Minibinder variants against a RAMA domain-containing protein

Our target is a RAMA domain-containing protein from Actinomycetes, possibly just one domain of it. Its sequence is: MPKISVDDEVYAVLEDNARGFEEPNDVLRRLLLGPNRAQPRRRGSAGGSTHSPRGKLAPLIASGIIKAGDTLTHAQVRKGQTWTAVVEPDGRIKTDQGRYDYPSPALGDLTGTSVDGWRSWTHDQSGKTLHQLRQEAGTS

We start from this 85-residue minibinder: SKFMEKFLAFAVKHMGDPDDAKDMAKEVKENLKKHAHKLSEEMSEDELIAMALVLMPGSSLNFAKDFAKFLKKNLKAGLLDEYLS

Predicted starting complex, target first:
């Protein structure tokens, strides 16, 4: 069975990208083989962090326009498909596929296509897109 | 650098948002300083994808797959030489 070696710094990045209780191999399997072959979703998050906010939604949380635990939805009504996500305390976006720093990668992994996550994610509690909320939060 | 200028354009195309692309580019630049010595034209597609994920933490597999191709192309073009020393 082939094996690979990773140094401590690469190992730390794998741990940072872990979803729930994923081991580094589980992270690699998910990222290289796709979510259908990865381990099932796990409770809890390995990525809880006290660092400066990694997620692009952090300014919206700091301004009070959205809060942790709020939900996001994207619907493609013509296709009958709906995807959801949760706002994390550090401004990341959590989906069934993991935690994402940016809105577009978070949605793109769900839809399988390139999409503009700022314009496509709707914040359920306000009924506004993330783009609209960002414009309201920005004084410029 | 020329590589980072090209990466920014590449990232804008994939992320749609210029500010997100700029933030990603800053992170990739810092990660290249740490990890670029591990890059080689001899790396398999899967190895390059794994490296792309290391260079772009918090991104996605679909983006990482495209970034891996971008890395290979720019390695062949010598645009990553400043990081390979």
């Amino acid at each position: 069975m082939p094996k690979i070696s990773v140094d401590d710094e690469v190992y730390a990045v794998l741990e940072d990208n872990a979803r729930g209780f994923e081991e580094p191999n589980d992270v690699l399997r998910r990222l290289l083989l796709g979510p259908n072959r990865a381990q099932p979703r796990r409770r809890g998050s390995a990525g809880g962090s006290t660092h400066s906010p990694r997620g692009k939604l952090a300014p919206l949380i700091a301004s009070g326009i959205i809060k942790a635990g709020d939900t996001l939805t994207h619907a493609q009504v013509r296709k009958g498909q709906t995807w959801t996500a949760v706002v994390e305390p550090d401004g990341r976006i959590k989906t069934d596929q993991g935690r994402y720093d940016y809105p577009s990668p978070a949605l793109g992994d769900l839809t399988g296509t390139s999409v503009d996550g700022w314009r496509s994610w709707t914040h359920d509690q306000s009924g506004k897109t993330l783009h609209q909320l960002r414009q309201e939060a920005g004084t410029s | 650098s020329k590589f980072m200028e090209k990466f920014l354009a590449f990232a804008v195309k994939h992320m749609g948002d210029p500010d997100d692309a700029k933030d990603m580019a800053k992170e990739v630049k810092e990660n290249l300083k740490k990890h670029a010595h591990k890059l080689s034209e001899e790396m398999s597609e899967d190895e390059l994808i794994a490296m792309a994920l290391v260079l772009m933490p918090g991104s996605s597999l679909n983006f990482a797959k495209d970034f891996a191709k971008f890395l290979k192309k720019n390695l062949k073009a010598g645009l990553l030489d400043e990081y390979l020393s």

The site is mostly loop and helix. Target Tyr102, Pro105 and Trp118 offer rings to lean against, while Arg54, Lys56, Asp101, Asp109 and Arg134 supply charge. All the structures and binding effects here are a model's predictions, presumably reasonable, but not measurements.

Each mutant is built on the best design so far, which I call the template, and compared with it. Edits are always in the binder.

1. We begin with Asp20Val/Leu53Ile. Asp20 forms a salt bridge with target Lys56, hydrogen-bonds to Trp118 and rests against Tyr102; Leu53 grazes target Leu31. Swapped into the template, the pair is predicted to impair binding severely. The model cannot place the binder confidently. I suspect the loss of aspartate's charge and hydrogen bond, though the edits aren't separated.

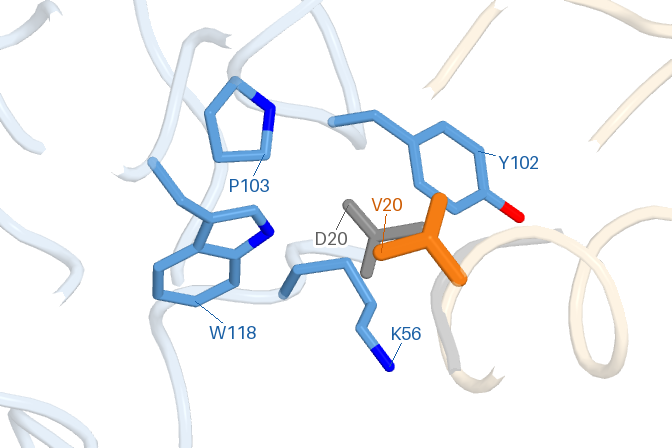
Asp20Val on the template's pose, with the old side chain gray, the new one orange, and target Lys56, Tyr102 and Trp118 blue. Throughout, dashed lines are the polar contacts of just the one model drawn; the text counts only contacts that most of the models share.

2. Asp20Glu/Met24Gln lengthens that acid and replaces a methionine that lies against target Tyr102, sharing a backbone hydrogen bond. The combination is computed to be highly unfavorable for binding. No reliable pose emerges. Perhaps the acid's reach matters, or glutamine suits the ring poorly.

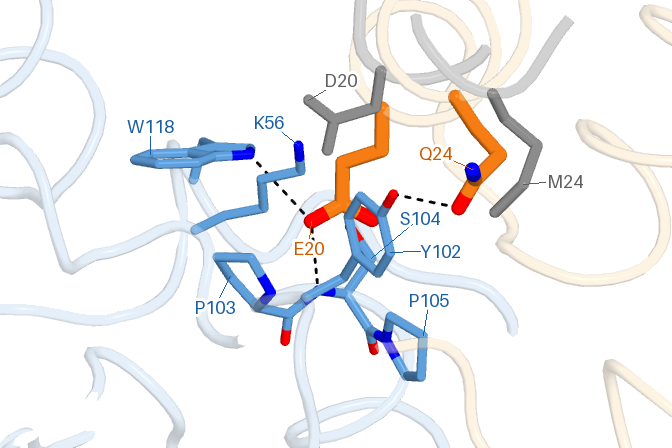
Asp20Glu/Met24Gln beside target Lys56, Tyr102 and Trp118.

3. Asp20Leu/Asp23Asn/Ser60Leu changes both acids that pair with target Lys56, plus a serine touching target Pro105 and Asp109. Here's my read: probably a large loss in predicted affinity. The placement becomes uncertain, plausibly because the lysine has lost its charged partners.

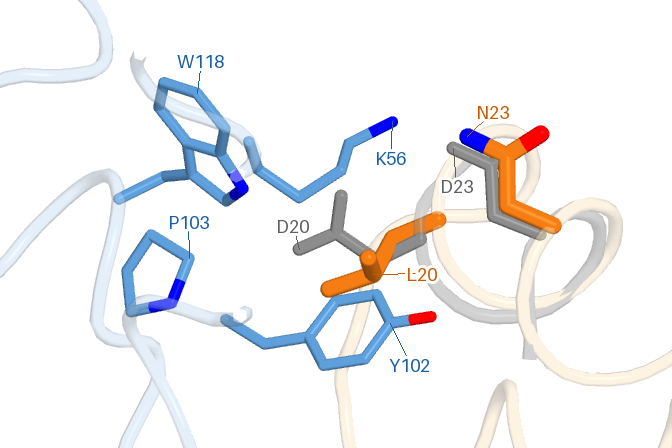
Asp20Leu/Asp23Asn on the template's pose, with target Lys56, Tyr102 and Trp118.

4. Next is Lys34Tyr/Ser59Val. Lys34 has no steady contact, and Ser59 brushes target Tyr100 and Pro105. If these edits are made, the binder is expected to bind far worse. No convincing complex forms, and such slight contacts don't explain why. Branched valine might distort the binder's loop.

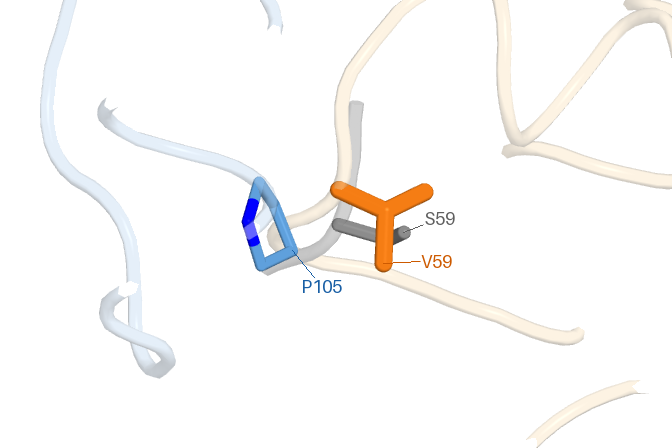
Ser59Val on the template's pose, near target Pro105.

5. In Lys34Asp/Ile49Lys/Pro57Arg, only the proline starts out touching the target, lightly, at Arg54 and Asp101. What the trio does, basically, is leave predicted binding about as it was. The pose shifts, and Arg57 skims those residues and target Tyr102, apparently adding little. We keep the template.

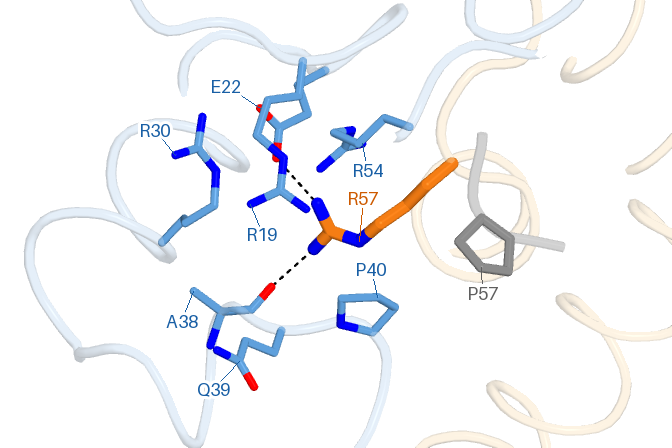
Pro57Arg with target residues including Glu22, Arg30 and Arg54.

6. Met24Tyr/Lys34Gln/Asn62Phe replaces the methionine on target Tyr102, the free lysine, and an asparagine grazing target Gly108, Asp109 and Gly112. Swapped into the template, these edits hardly alter modelled binding, and aren't kept. Tyr24 still meets target Tyr102, while Phe62 settles onto the asparagine's patch and target Thr113, with a backbone hydrogen bond to Asp109. Gains and losses may cancel.

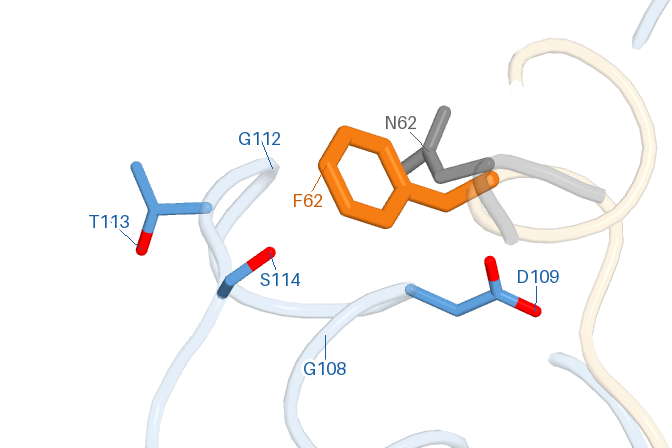
Asn62Phe beside target Gly108, Asp109, Gly112 and Thr113.

7. Asp20Leu/Asn62Asp changes the acid at target Lys56 and the asparagine near target Asp109. It is predicted to be very unfavorable for binding. There's no dependable pose. Leucine cannot make aspartate's polar bonds, and the new acid may repel Asp109.

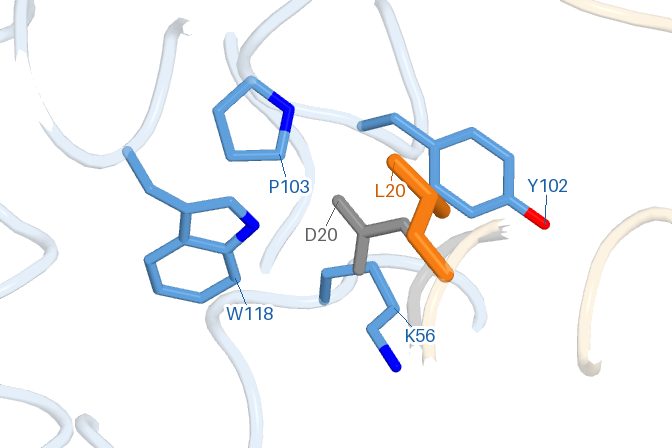
Asp20Leu on the template's pose, with target Lys56, Tyr102 and Trp118.

8. Asn62Phe/Phe63Met alters that same lightly engaged asparagine and a neighbor without steady target contact. My read is a probable gain in computed affinity, and this becomes the template. In a shifted pose, Phe62 covers target Gly112, Thr113 and Ser114 and makes a backbone hydrogen bond to Asp109. Met63 makes no lasting contact. Since Phe62 also appears in the neutral sixth mutant, I can't credit it alone.

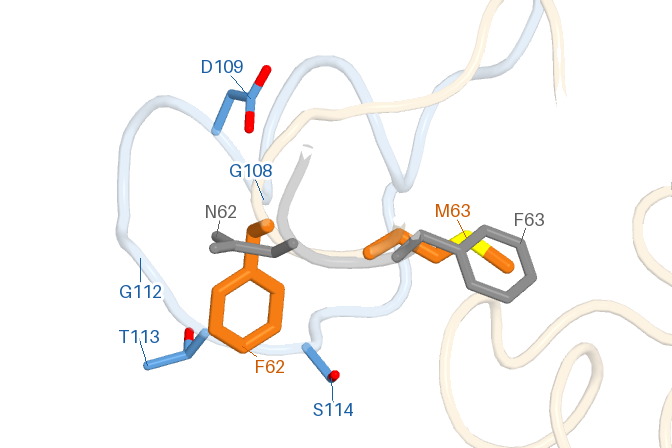
Asn62Phe/Phe63Met near target Asp109, Gly112, Thr113 and Ser114.

9. Now take His14Ser/Ala50Val. His14 brushes target Ser104, Ser114 and Val115; Ala50 has no regular partner. With these edits, the binder is predicted to bind better, so both carry forward. The pose moves, Val50 meets target Leu14, and binder Met24 loses its hydrogen bond. The added hydrophobic contact may help, though the serine could contribute too.

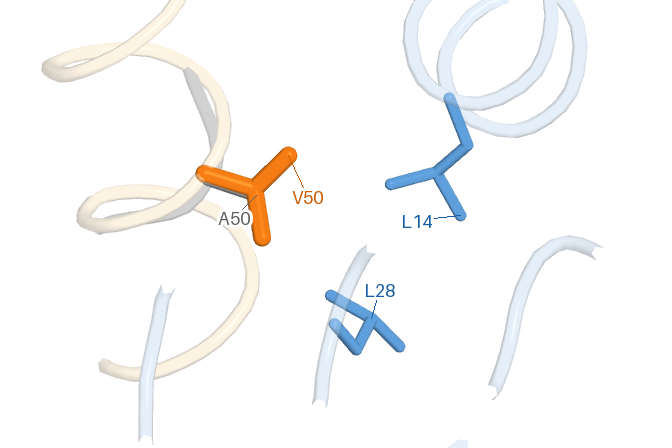
Ala50Val near target Leu14 and Leu28, with the old binder laid onto the new pose.

10. Gly16Tyr/Asp20Phe puts rings in place of a loop glycine skimming target Asp116 and the acid linking target Lys56 and Trp118. What this does, basically, is sharply reduce predicted binding. The model finds no trustworthy arrangement, perhaps because of crowding and lost polar bonds.

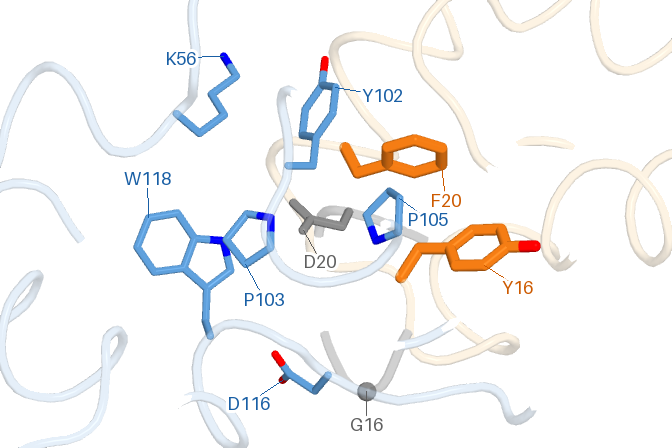
Gly16Tyr/Asp20Phe with target Lys56, Asp116 and Trp118.

11. In Leu53Phe/Ser59Met/Phe62Leu, Leu53 starts against target Leu31, Ser59 grazes target Tyr100 and Pro105, and Phe62 covers target Gly108, Gly112 and Thr113. Swapped into the template, the set badly impairs modelled binding. The binder shifts, Phe53 and Met59 make no steady contact, and Leu62 retains only target Thr113. Binder Gly58 loses its backbone bond to target Asp101, and binder Glu27 its salt bridge to target Arg54, so the damage seems to spread.

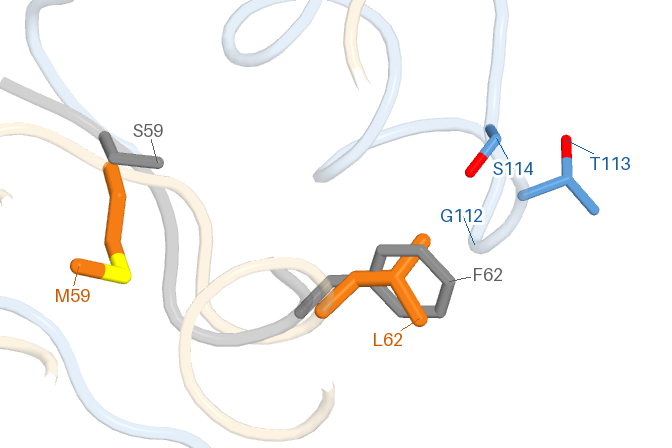
Ser59Met/Phe62Leu with target Gly112, Thr113 and Ser114, the old binder laid onto the new pose.

12. Consider Glu47Gln/Ser60Gly/Phe62Asn. Glu47 has no steady partner, Ser60 touches target Tyr100, Pro105 and Asp109, and Phe62 sits as before. The combination is predicted to be favorable for binding and becomes the template. The pose adjusts, Gly60 makes only light contact, and Asn62 nestles against target Asp109, keeping the backbone bond. Binder Met24 regains its hydrogen bond, and binder Met15 closes on target Ser104. Glycine's flexibility may let the binder seat better.

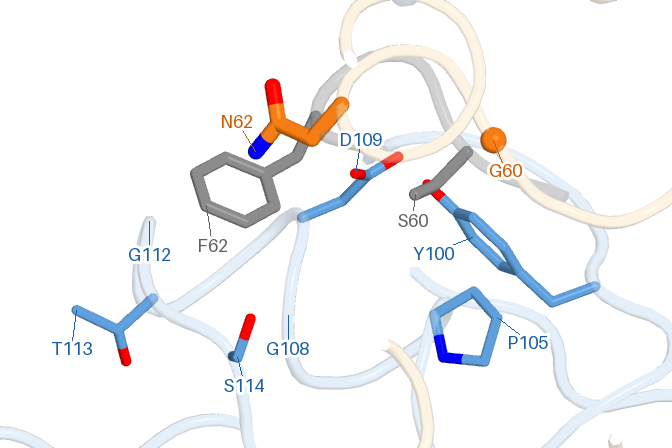
Ser60Gly/Phe62Asn near target Tyr100, Pro105 and Asp109.

13. We turn to Met15Gln/Asp17Tyr/Met63Val. Met15 lies across target Tyr102, Ser104 and Pro105; Asp17 touches target Trp118 and pairs with Arg134; Met63 brushes target Pro105 and Asp109. I read this as probably a large loss in modelled affinity. Gln15 keeps much of the contact and Val63 meets target Pro105, but Tyr17 leans on target Arg134 without a salt bridge. Binder Leu61 and Asn62 also lose their backbone bonds to target Asp109. Both losses plausibly matter.

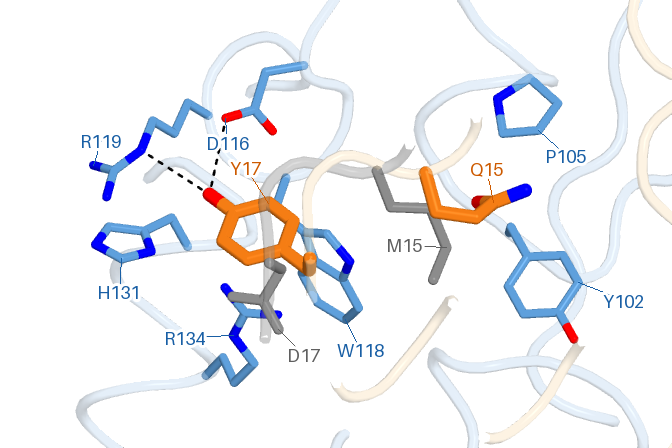
Met15Gln/Asp17Tyr with target Tyr102, Pro105, Trp118 and Arg134.

14. Asp20Tyr/Pro57Val replaces the acid at target Lys56 and the proline skimming target Arg54 and Asp101. Make these edits, and the binder is expected to bind far worse. Its position is unresolved. Tyrosine can hydrogen-bond, but is probably a poor substitute for a small anion.

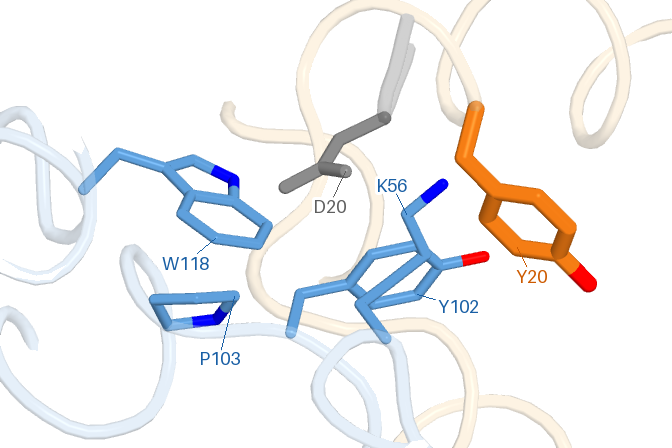
Asp20Tyr on the template's pose, with target Lys56, Tyr102 and Trp118.

15. With Met24Tyr/Glu27Asp, we change the methionine on target Tyr102 and a glutamate that pairs with target Arg54, close to Asp101. Basically, this greatly reduces computed binding. Tyr24 preserves the methionine's contacts, but Asp27 loses the salt bridge. Because the sixth mutant tolerates Tyr24, I suspect the shorter acid, although that was a different background.

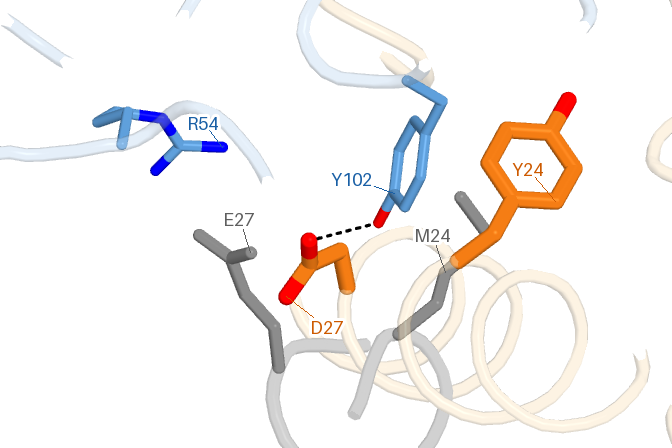
Met24Tyr/Glu27Asp beside target Arg54 and Tyr102.

16. Asp17Leu/Asp20Pro/Met24Phe replaces partners of target Arg134, Lys56 and Tyr102, respectively. Swapped into the template, it is predicted to impair binding heavily. No credible docking remains. Neither replaced acid's salt bridge can form, and proline may disturb the binder's second helix.

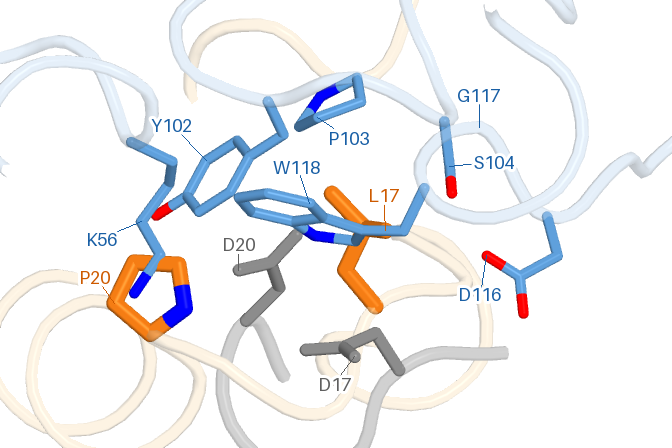
Asp17Leu/Asp20Pro on the template's pose, with target Lys56, Tyr102 and Trp118.

17. Asp20Pro/Pro57Ile/Leu61Ala changes the acid at target Lys56, the proline near target Arg54, and a leucine with a backbone bond to target Asp109. It is modelled as strongly unfavorable for binding. With the pose in doubt, my best guess is again the missing aspartate.

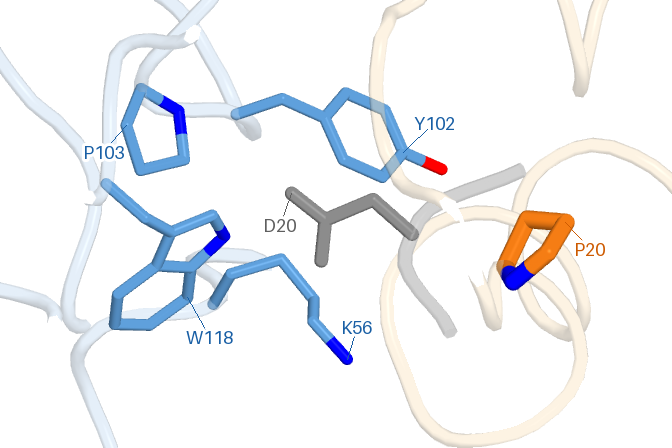
Asp20Pro on the template's pose, with target Lys56, Tyr102 and Trp118.

18. Met15Tyr/Asp17Tyr replaces the methionine over target Tyr102 and Pro105 and the acid at target Arg134. Here's my read: probably a steep drop in predicted affinity. Tyr15 loses target Tyr102 but gains a backbone bond to Ser114, and Tyr17 hydrogen-bonds to target Arg134. The binder shifts, and its Asp20 parts from target Lys56. The new bonds apparently cannot replace the salt bridges.

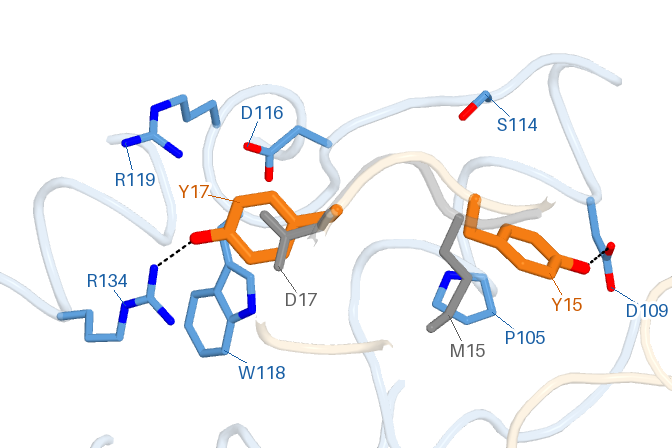
Met15Tyr/Asp17Tyr with target Ser114, Trp118 and Arg134, the old binder laid onto the new pose.

19. Met15Lys/Asp20Trp/Met24Trp changes residues that all touch target Tyr102. If these edits are made, the binder is predicted to bind much worse. The model settles on no clear complex. The tryptophans may crowd the site, and neither offers target Lys56 a negative charge.

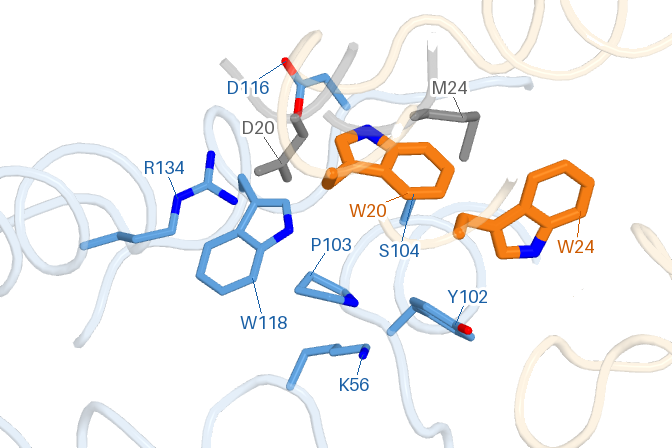
Asp20Trp/Met24Trp with target Lys56, Tyr102 and Trp118.

The best design overall is mutant 12, with a confidently modelled interface and predicted binding far better than the start's. It carries His14Ser/Glu47Gln/Ala50Val/Ser60Gly/Phe63Met, with position 62 back to asparagine: SKFMEKFLAFAVKSMGDPDDAKDMAKEVKENLKKHAHKLSEEMSEDQLIVMALVLMPGSGLNMAKDFAKFLKKNLKAGLLDEYLS

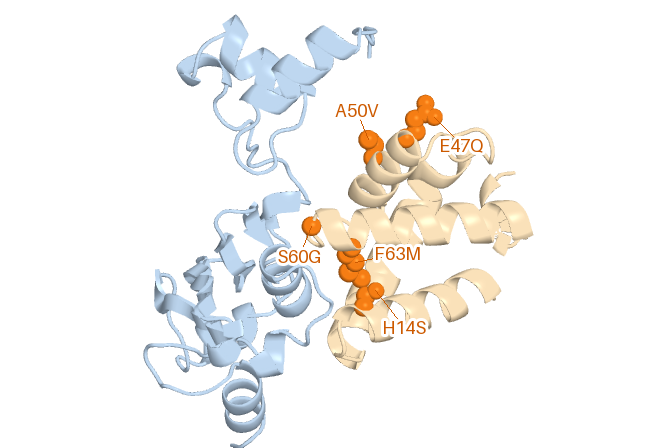
The final complex, with the target pale blue, the binder pale orange, and side chains that differ from the start as orange spheres.

So what does this target want? The edits always come in groups, so single-position lessons are inferences. Above all, the predictions favor well-placed acids on the binder: Asp20 for target Lys56 and Trp118, Asp23 for the same lysine, Asp17 for target Arg134, and the longer Glu27 for target Arg54. Every mutant replacing Asp20, even with glutamate, loses a reliable pose.

They also favor flexible, hydrophobic methionines at binder positions 15 and 24 around target Tyr102, and small residues at binder positions 58 to 60. Backbone hydrogen bonds tie binder Gly58 to target Asp101, and binder Leu61 and Asn62 to target Asp109. Position 62 can take asparagine or phenylalanine, depending on its neighbors. The predictions argue against trading those acids for greasy or aromatic side chains, enlarging binder Ser59, or adding bulk that pulls the salt bridges and backbone bonds apart.